# Designing a minibinder against a DUF3846 domain protein

The target is a DUF3846 domain-containing protein from the Bacillus cereus group, and the sequence used may represent just one domain of it.

Target sequence: MVLMSDTINVLHLEVEKEFIEKEVAKTDLHTLVGGDLKANNLTDTIVLWSNLNAAVLDLRPNVALVSQGNIYEYVRGNIFFTSVDEESGAAKSISEEEIEWILSKYKMTLNVNDTIAKTLVLN

Starting binder, 70 residues: MEEIDRNSREGRKAIRVIRKVKRFIERLRAKGMPEIEILFAALYLLRKKVGPDDPYANEPQRIIVNYLRQ

The two are predicted to dock like this:
Amino acid sequence: MVLMSDTINVLHLEVEKEFIEKEVAKTDLHTLVGGDLKANNLTDTIVLWSNLNAAVLDLRPNVALVSQGNIYEYVRGNIFFTSVDEESGAAKSISEEEIEWILSKYKMTLNVNDTIAKTLVLN
Amino acid sequence: MEEIDRNSREGRKAIRVIRKVKRFIERLRAKGMPEIEILFAALYLLRKKVGPDDPYANEPQRIIVNYLRQ
Repeated sequence: MVLMSDTINVLHLEVEKEFIEKEVAKTDLHTLVGGDLKANNLTDTIVLWSNLNAAVLDLRPNVALVSQGNIYEYVRGNIFFTSVDEESGAAKSISEEEIEWILSKYKMTLNVNDTIAKTLVLN
Repeated sequence: MEEIDRNSREGRKAIRVIRKVKRFIERLRAKGMPEIEILFAALYLLRKKVGPDDPYANEPQRIIVNYLRQ
């Protein structure tokens, strides 16, 4: 028998809102995105979680992920970020250092069909 | 979103990765890990193996989420 984690601290971003820290039980994290979770690994230790069915649900764009000068994904809907243990893959509370890293990657906004999305320039 | 094309290099890679992740899930289940913890670990591992340039970024994740829901 294994006890479940109570809560972890995440960085949450709703469409057209500001980054905010939240304490959320792991079993409730899916509610932050409104459904099944999808992963985007930003570093070896930071994962962006979003709604797996965002396109079918027609959720509005939130974040554009940029690598080497190219947008490789538009992430739709509300999202959150966690840390992860890179050996086990276990989700962990996001650290202050990881939050600072994420905020440092936020470079600009762009208008996507009347929705203001944030760009995260990862490399 | 298209079905995985078993006849392409990218499709064959995706199928191999999905099988690896399913085996990983079963190892964690055998250890008694809570299902929520397995979900996070499995999706992290899957995404490490299927990068942003792969044409099947979403479909493998749907397959794994559905597998875990069983």

The site spans a helical patch (target K26, T27 and L29), several strands (including target L37 to N41, V47, W49, Y72, E73, V84 and A91) and nearby loops (including target D36, D44 and L52). The binder meets it mainly through helices 2 and 3.

Every structure here, and every gain, loss or tie, is a computational estimate rather than a measurement. Each candidate is built on and compared with the template, the best design up to that point.

## 1. F40L and N58D

This candidate is predicted to bind more tightly and becomes the template. In binder helix 2, the smaller leucine at 40 keeps its packing on target W49 and A91 but gives up L29 and L37. In helix 3, D58 turns a hydrogen bond to target K38 into a salt bridge, though it lies near the like-charged target E73. The new charge pair is a plausible source of the gain, but neither substitution is tested alone.

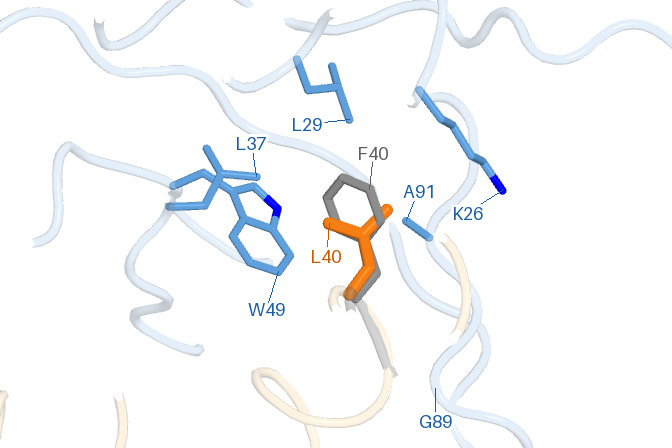
F40L near target L29, L37, W49 and A91, with the old side chain in gray, the new one in orange and target residues in blue. Here and below, any dashes link polar atoms that lie close in one sampled model; the text counts only contacts that most of the models share.

## 2. Y44N and R62G

Predicted affinity is far lower, and no reliable binding arrangement emerges. In the template, binder Y44 of helix 2 lies against target N41, V47, V84 and G89 and hydrogen-bonds to N41 and the backbone of D44. Asparagine is probably too short to span that surface. Glycine at 62 also removes a helix 3 side chain that engages target L52 and N53.

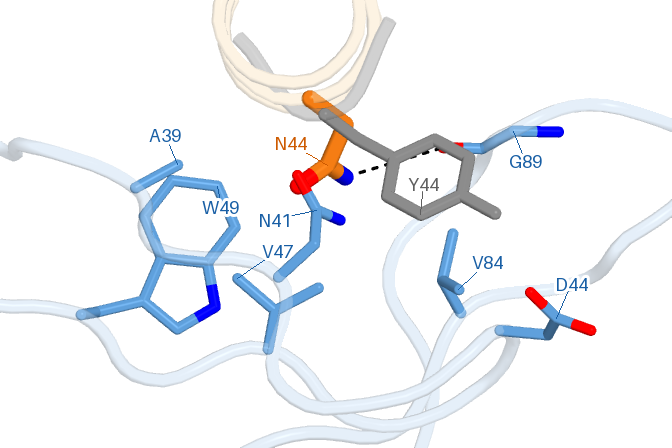
Y44N with target N41, D44, V47, V84 and G89.

## 3. A41S, Y44D, R47Y and K48Q

The candidate ranks far lower and cannot be placed on the target with confidence. All the substitutions fall in helix 2. Aspartate at 44 would bring a charge to the nonpolar target V47 and V84, a likely penalty, while tyrosine at 47 cannot keep the salt bridge to target E73. Binder A41 rests on target G89 in the template, and binder K48 only grazes the target.

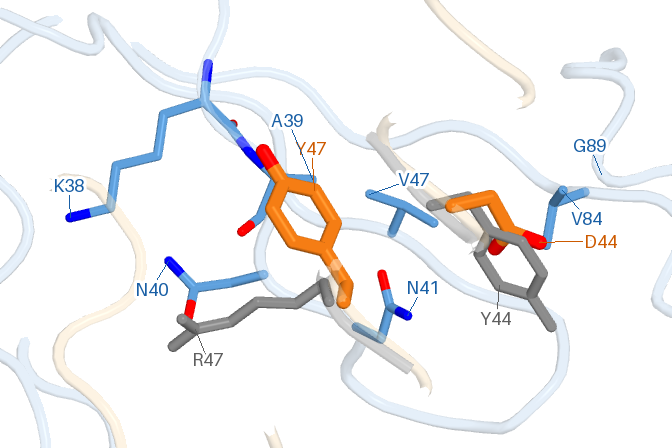
Y44D and R47Y laid onto the template's pose, near target A39, N40, N41, V47 and V84.

## 4. A41K, R47T, P52I and R62Y

This combination is far inferior by the score, with no dependable pose. Lysine may be too long for the spot where binder A41 meets target G89. The other substitutions disturb the binder's contacts with target N40 and E73 (from 47), Y72 (from 52) and L52 (from 62), so the cause cannot be narrowed down.

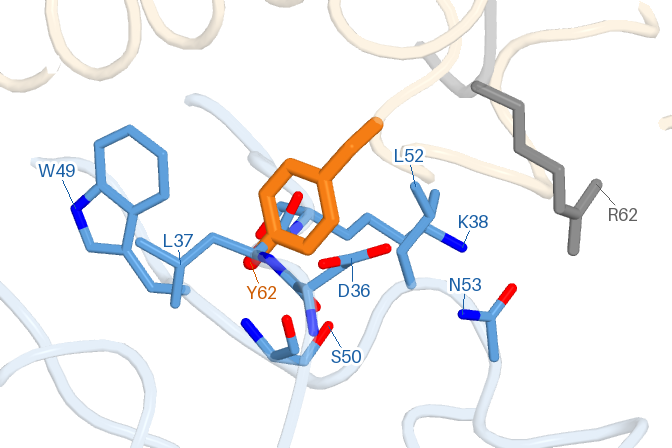
R62Y laid onto the template's pose, beside target D36, L52 and N53.

## 5. M33V, I36V, E37D and V65I

Predicted affinity is essentially unchanged, and the template stays. Binder V36 still packs on target K26 and T27, and D37 keeps the salt bridge to K26. In helix 3, I65 touches target D36 instead of L52, while loop position 33 has no lasting contact. These conservative changes appear to preserve the chemistry that matters.

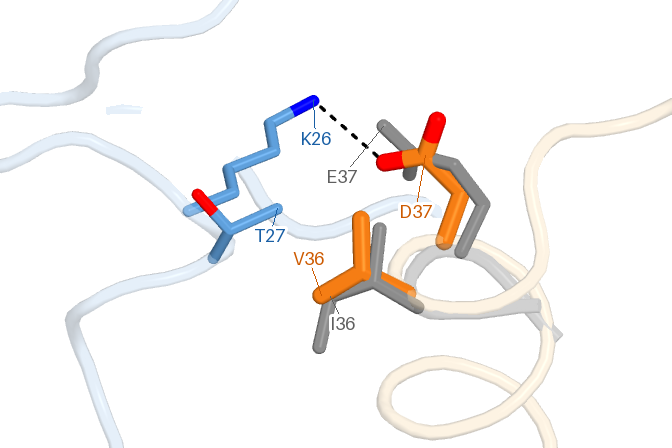
I36V and E37D next to target K26 and T27.

## 6. L43F and R47T

The candidate is predicted to bind far more weakly, and its placement is uncertain. In the template, binder L43 of helix 2 sits against target L37 and W49, where a rigid ring may fit poorly. Threonine at 47 is also too short to bridge to target E73.

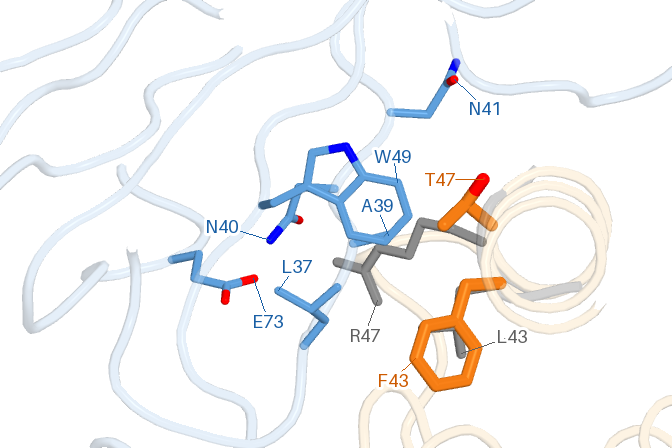
L43F and R47T with target L37, N40, W49 and E73.

## 7. Y44R, R47Y, K48Y and R62M

This candidate ranks far lower and yields no trustworthy pose. Arginine at binder 44 has length, but offers a flexible, charged group where the ring covers target V47 and V84. The accompanying changes at 47, 48 and 62 could also contribute.

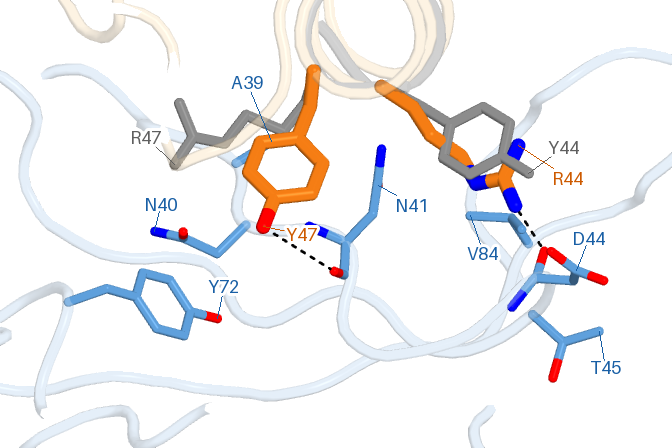
Y44R and R47Y near target N40, N41, D44 and V84.

## 8. E37D, D54N and A57K

Predicted affinity is higher, and the substitutions are carried forward. Binder D37 keeps the salt bridge to target K26, though it now lies near the acidic target D6. Binder N54, in a loop, has no stable contact, and K57 in helix 3 only brushes target Y72 and E73.

The contacts do not clearly explain the gain. Removing an acid and adding a base may suit the surroundings of target E73.

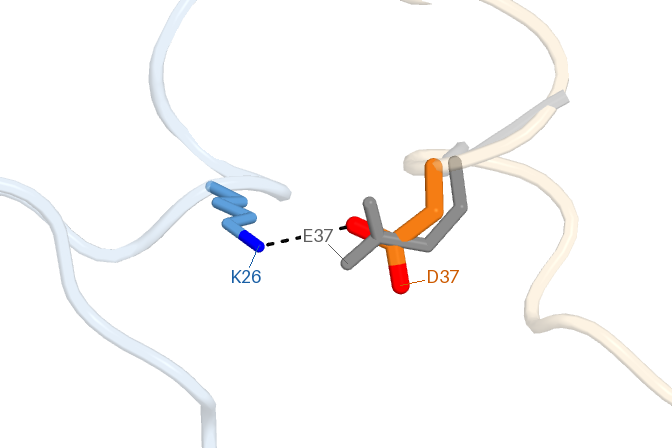
E37D beside target K26.

## 9. I36T, R47A, D53F and P60A

The candidate is superior by the score and becomes the template. Binder T36 keeps the packing on target K26 and T27. Alanine at 47 gives up arginine's links to target N40, N41 and E73 and simply rests on A39, while binder K57 takes over the salt bridge to E73. In the loop, binder F53 and P52 now pack on target Y72.

Binder A60 makes no lasting contact, but replacing proline may steady helix 3. That and the new aromatic packing are both reasonable, unseparated explanations.

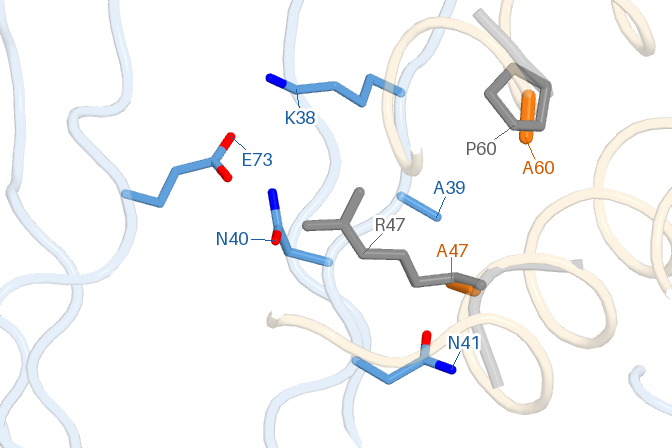
R47A and P60A, with target K38, A39, N40, N41 and E73.

## 10. D37E, Y44L and V65F

This candidate is predicted to bind far more weakly. Binder L44 packs on target V47, W49, V84 and A91, but loses tyrosine's hydrogen bonds and its contact with N41 and G89. Binder E37 still pairs with target K26, and F65 still touches target D36 and L52. Position 44 is thus the likeliest cause, suggesting that nonpolar packing alone is insufficient there.

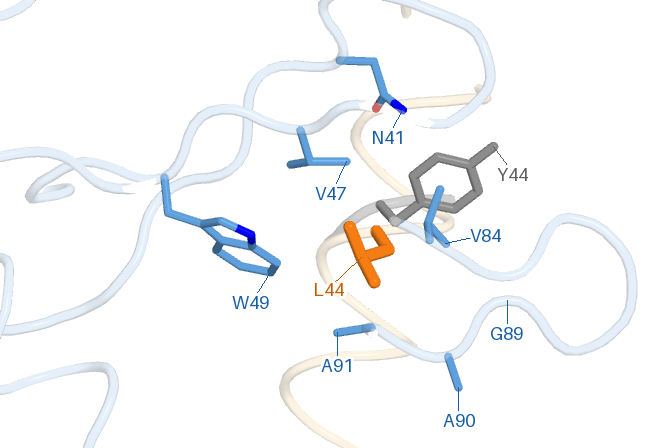
Y44L among target N41, V47, W49, V84 and A91.

## 11. A47Y and D58Q

The candidate ranks about level with the template, which is retained. Binder Y47 extends over target A39, N40 and N41 and hydrogen-bonds to N40. Binder Q58 trades the salt bridge with target K38 for hydrogen bonds to K38 and the backbone of L52. The effects may cancel, or each may be small.

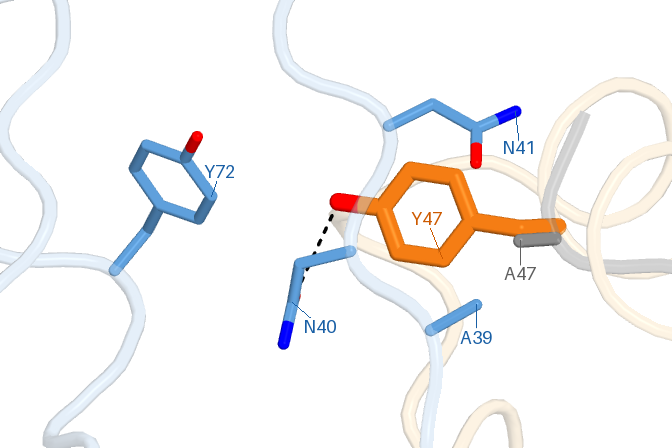
A47Y with target A39, N40, N41 and Y72.

## 12. K48I and V65K

Predicted affinity is far lower, and the binder adopts a different pose. Binder I48 lies against target L11, F19, E21 and L103, away from the original site, while K65 loses the valine's contacts with target D36 and L52. A nonpolar residue at the edge of helix 2 may invite another placement, and lysine may fit poorly beside target L52.

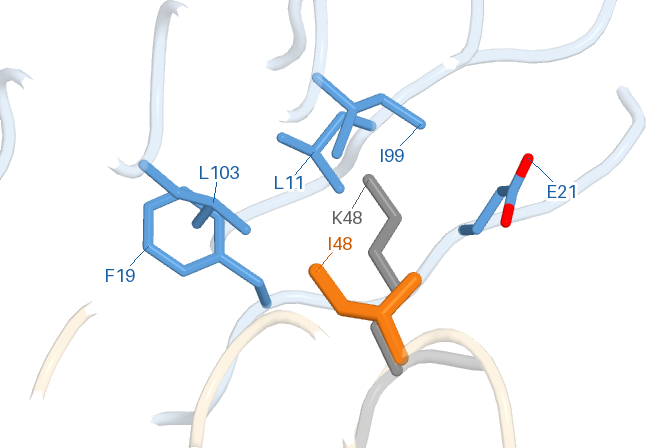
K48I near target L11, F19, E21 and L103, with the old binder laid onto the new pose.

## 13. E2R, I63A and V65I

This candidate ties with the template by the score and is not adopted. Binder positions 2 and 63 have no sustained target contact before or after. Binder I65 keeps target D36 but leaves L52, which binder D58 now touches, so a slightly larger branched residue seems tolerated at 65.

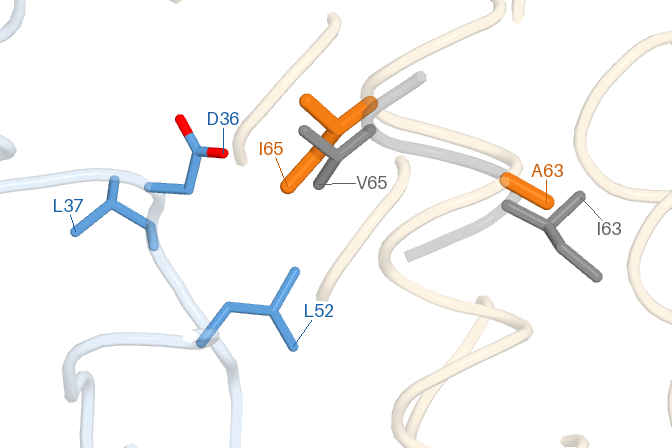
V65I and I63A, with target D36, L37 and L52.

## 14. F24V, A47K and R69Y

The candidate is predicted to bind more weakly. Binder K47 adds a hydrogen bond to the backbone of target A39, but Y69 in helix 3 reduces the salt bridge with target D36 to a hydrogen bond. Binder F24 in helix 1 only skims target S88, so shrinking it may matter more to the binder's own packing. Any of these substitutions could be responsible.

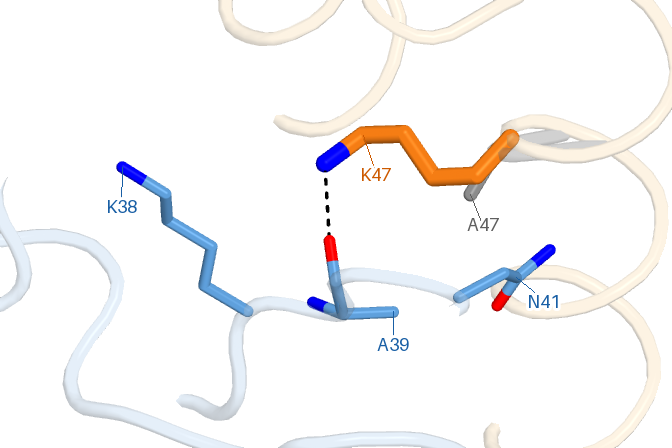
A47K beside target K38, A39 and N41.

## 15. D37R, L43V, K48P and R62K

This set ranks far lower, with no convincing pose. Arginine at binder 37 would face target K26 with a like charge, valine at 43 may fall short of target L37 and W49, and proline at 48 could distort helix 2. Lysine at 62, beside target L52, looks milder.

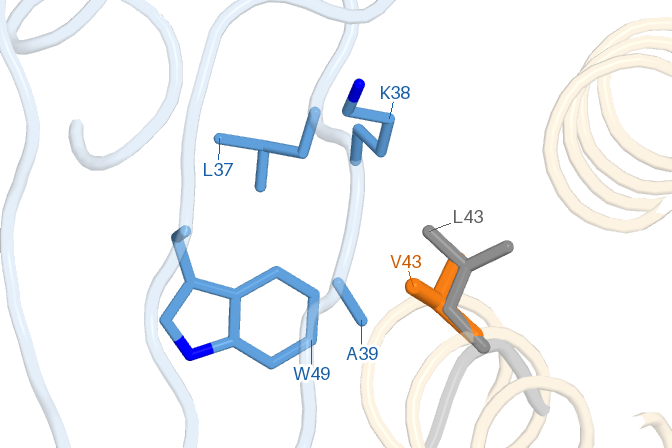
L43V laid onto the template's pose, near target L37 and W49.

## 16. L40M, L43F and R69K

The candidate is far inferior by the score. Binder M40 adds packing on target L29 and L37, F43 still meets L37 and W49, and K69 keeps the salt bridge to target D36. Elsewhere, binder T36 loses target T27 and binder V65 loses target D36.

Such modest changes hardly explain the drop. L43F also appears in candidate 6, which hints that the ring fits badly.

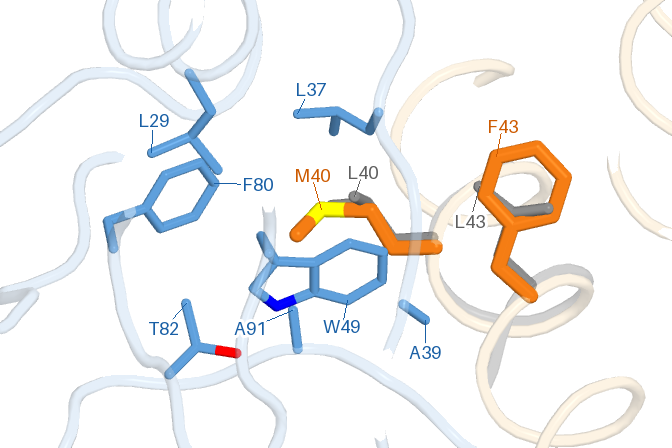
L40M and L43F with target L29, L37, W49 and A91.

## 17. T36I, L40F, L46F and Q61M

Predicted affinity is about the same, so the template stands. Binder I36 and F40 regain their starting contacts, and F46 stays clear of the target. In helix 3, M61 exchanges a hydrogen bond to the backbone of target A39 for packing across K38, A39 and L52. The tie suggests some freedom of size at binder 36 and 40.

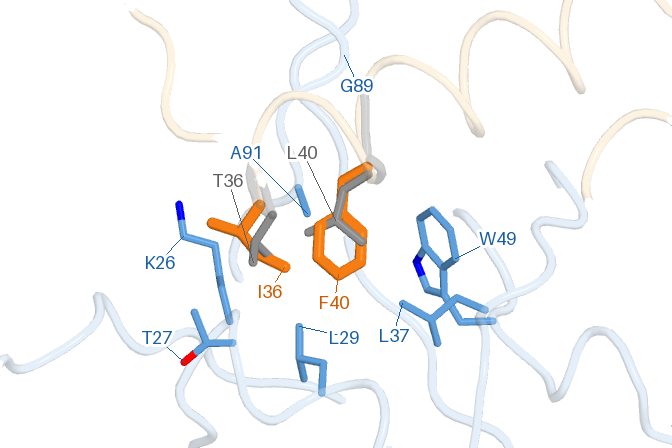
L40F and T36I with target K26, T27, L29, L37 and W49.

## 18. A14F and P52R

The candidate ranks lower. Binder R52 keeps the packing on target Y72 and adds hydrogen bonds to S67, Y72 and the backbone of L42, but binder Y44 loses its bond to the backbone of target D44. Proline may help hold the loop in shape, or F14, which makes no steady target contact, may disturb helix 1.

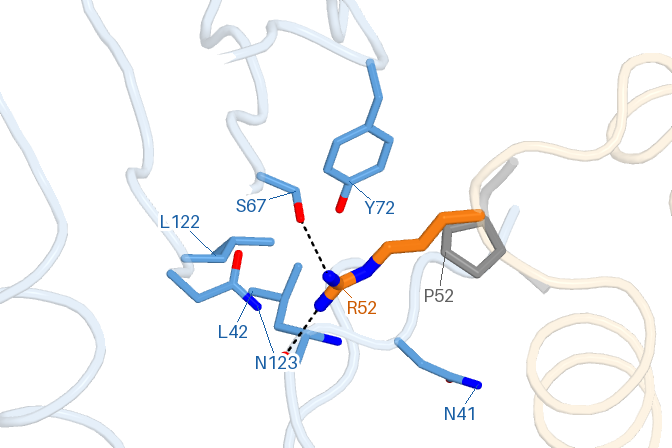
P52R near target L42, S67 and Y72.

## 19. A47R and D58N

Restoring these starting residues is predicted to weaken binding. Binder R47 recovers its hydrogen bonds to target A39 and N40 and its salt bridge to E73, while N58 loses the salt bridge to target K38 and scarcely reaches it. Since glutamine at 58 is tolerated in candidate 11, keeping hold of K38 may matter more than charge itself, though R47 could also carry a cost.

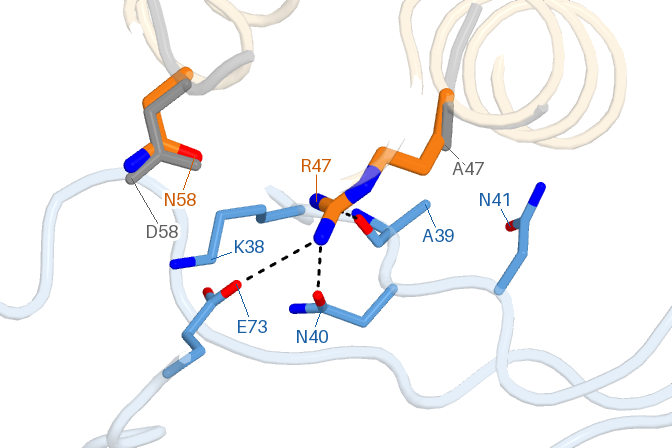
A47R and D58N with target K38, A39, N40, N41 and E73.

## The final design and what the target favors

Candidate 9 is the best overall. It ranks far higher than the start and has a confidently predicted interface, combining I36T, E37D, F40L, R47A, D53F, D54N, A57K, N58D and P60A.

Final sequence: MEEIDRNSREGRKAIRVIRKVKRFIERLRAKGMPETDILLAALYLLAKKVGPFNPYKDEAQRIIVNYLRQ

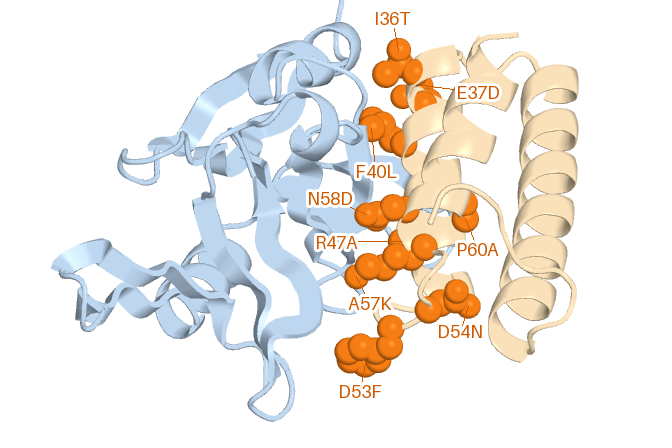
The final complex, with the target in pale blue, the binder in pale orange and side chains that differ from the start as orange spheres.

The predictions favor an interface centered on binder helix 2. Binder Y44 combines packing on target V47 and V84 with hydrogen bonding, and L43 fits against target L37 and W49. Every candidate replacing either ranks far lower, though always with other substitutions present. Leucine or phenylalanine suits binder 40, and alanine suits 41, beside target G89.

Around this center, the predictions favor complementary charges: an acid at binder 37 for target K26, aspartate or the neutral glutamine at 58 for target K38, lysine at 57 for target E73 and arginine at 69 for target D36. Binder P52 and F53 cover target Y72, valine or isoleucine serves at 65, and alanine suffices at 47.

The changes to avoid, on these predictions, are replacing binder Y44, resizing L43, and placing a positive charge opposite target K26. Binder K48 and R62 are also best kept, as they are altered only in candidates that rank far lower. Extra contacts alone are a poor guide, since several candidates gain them without ranking higher.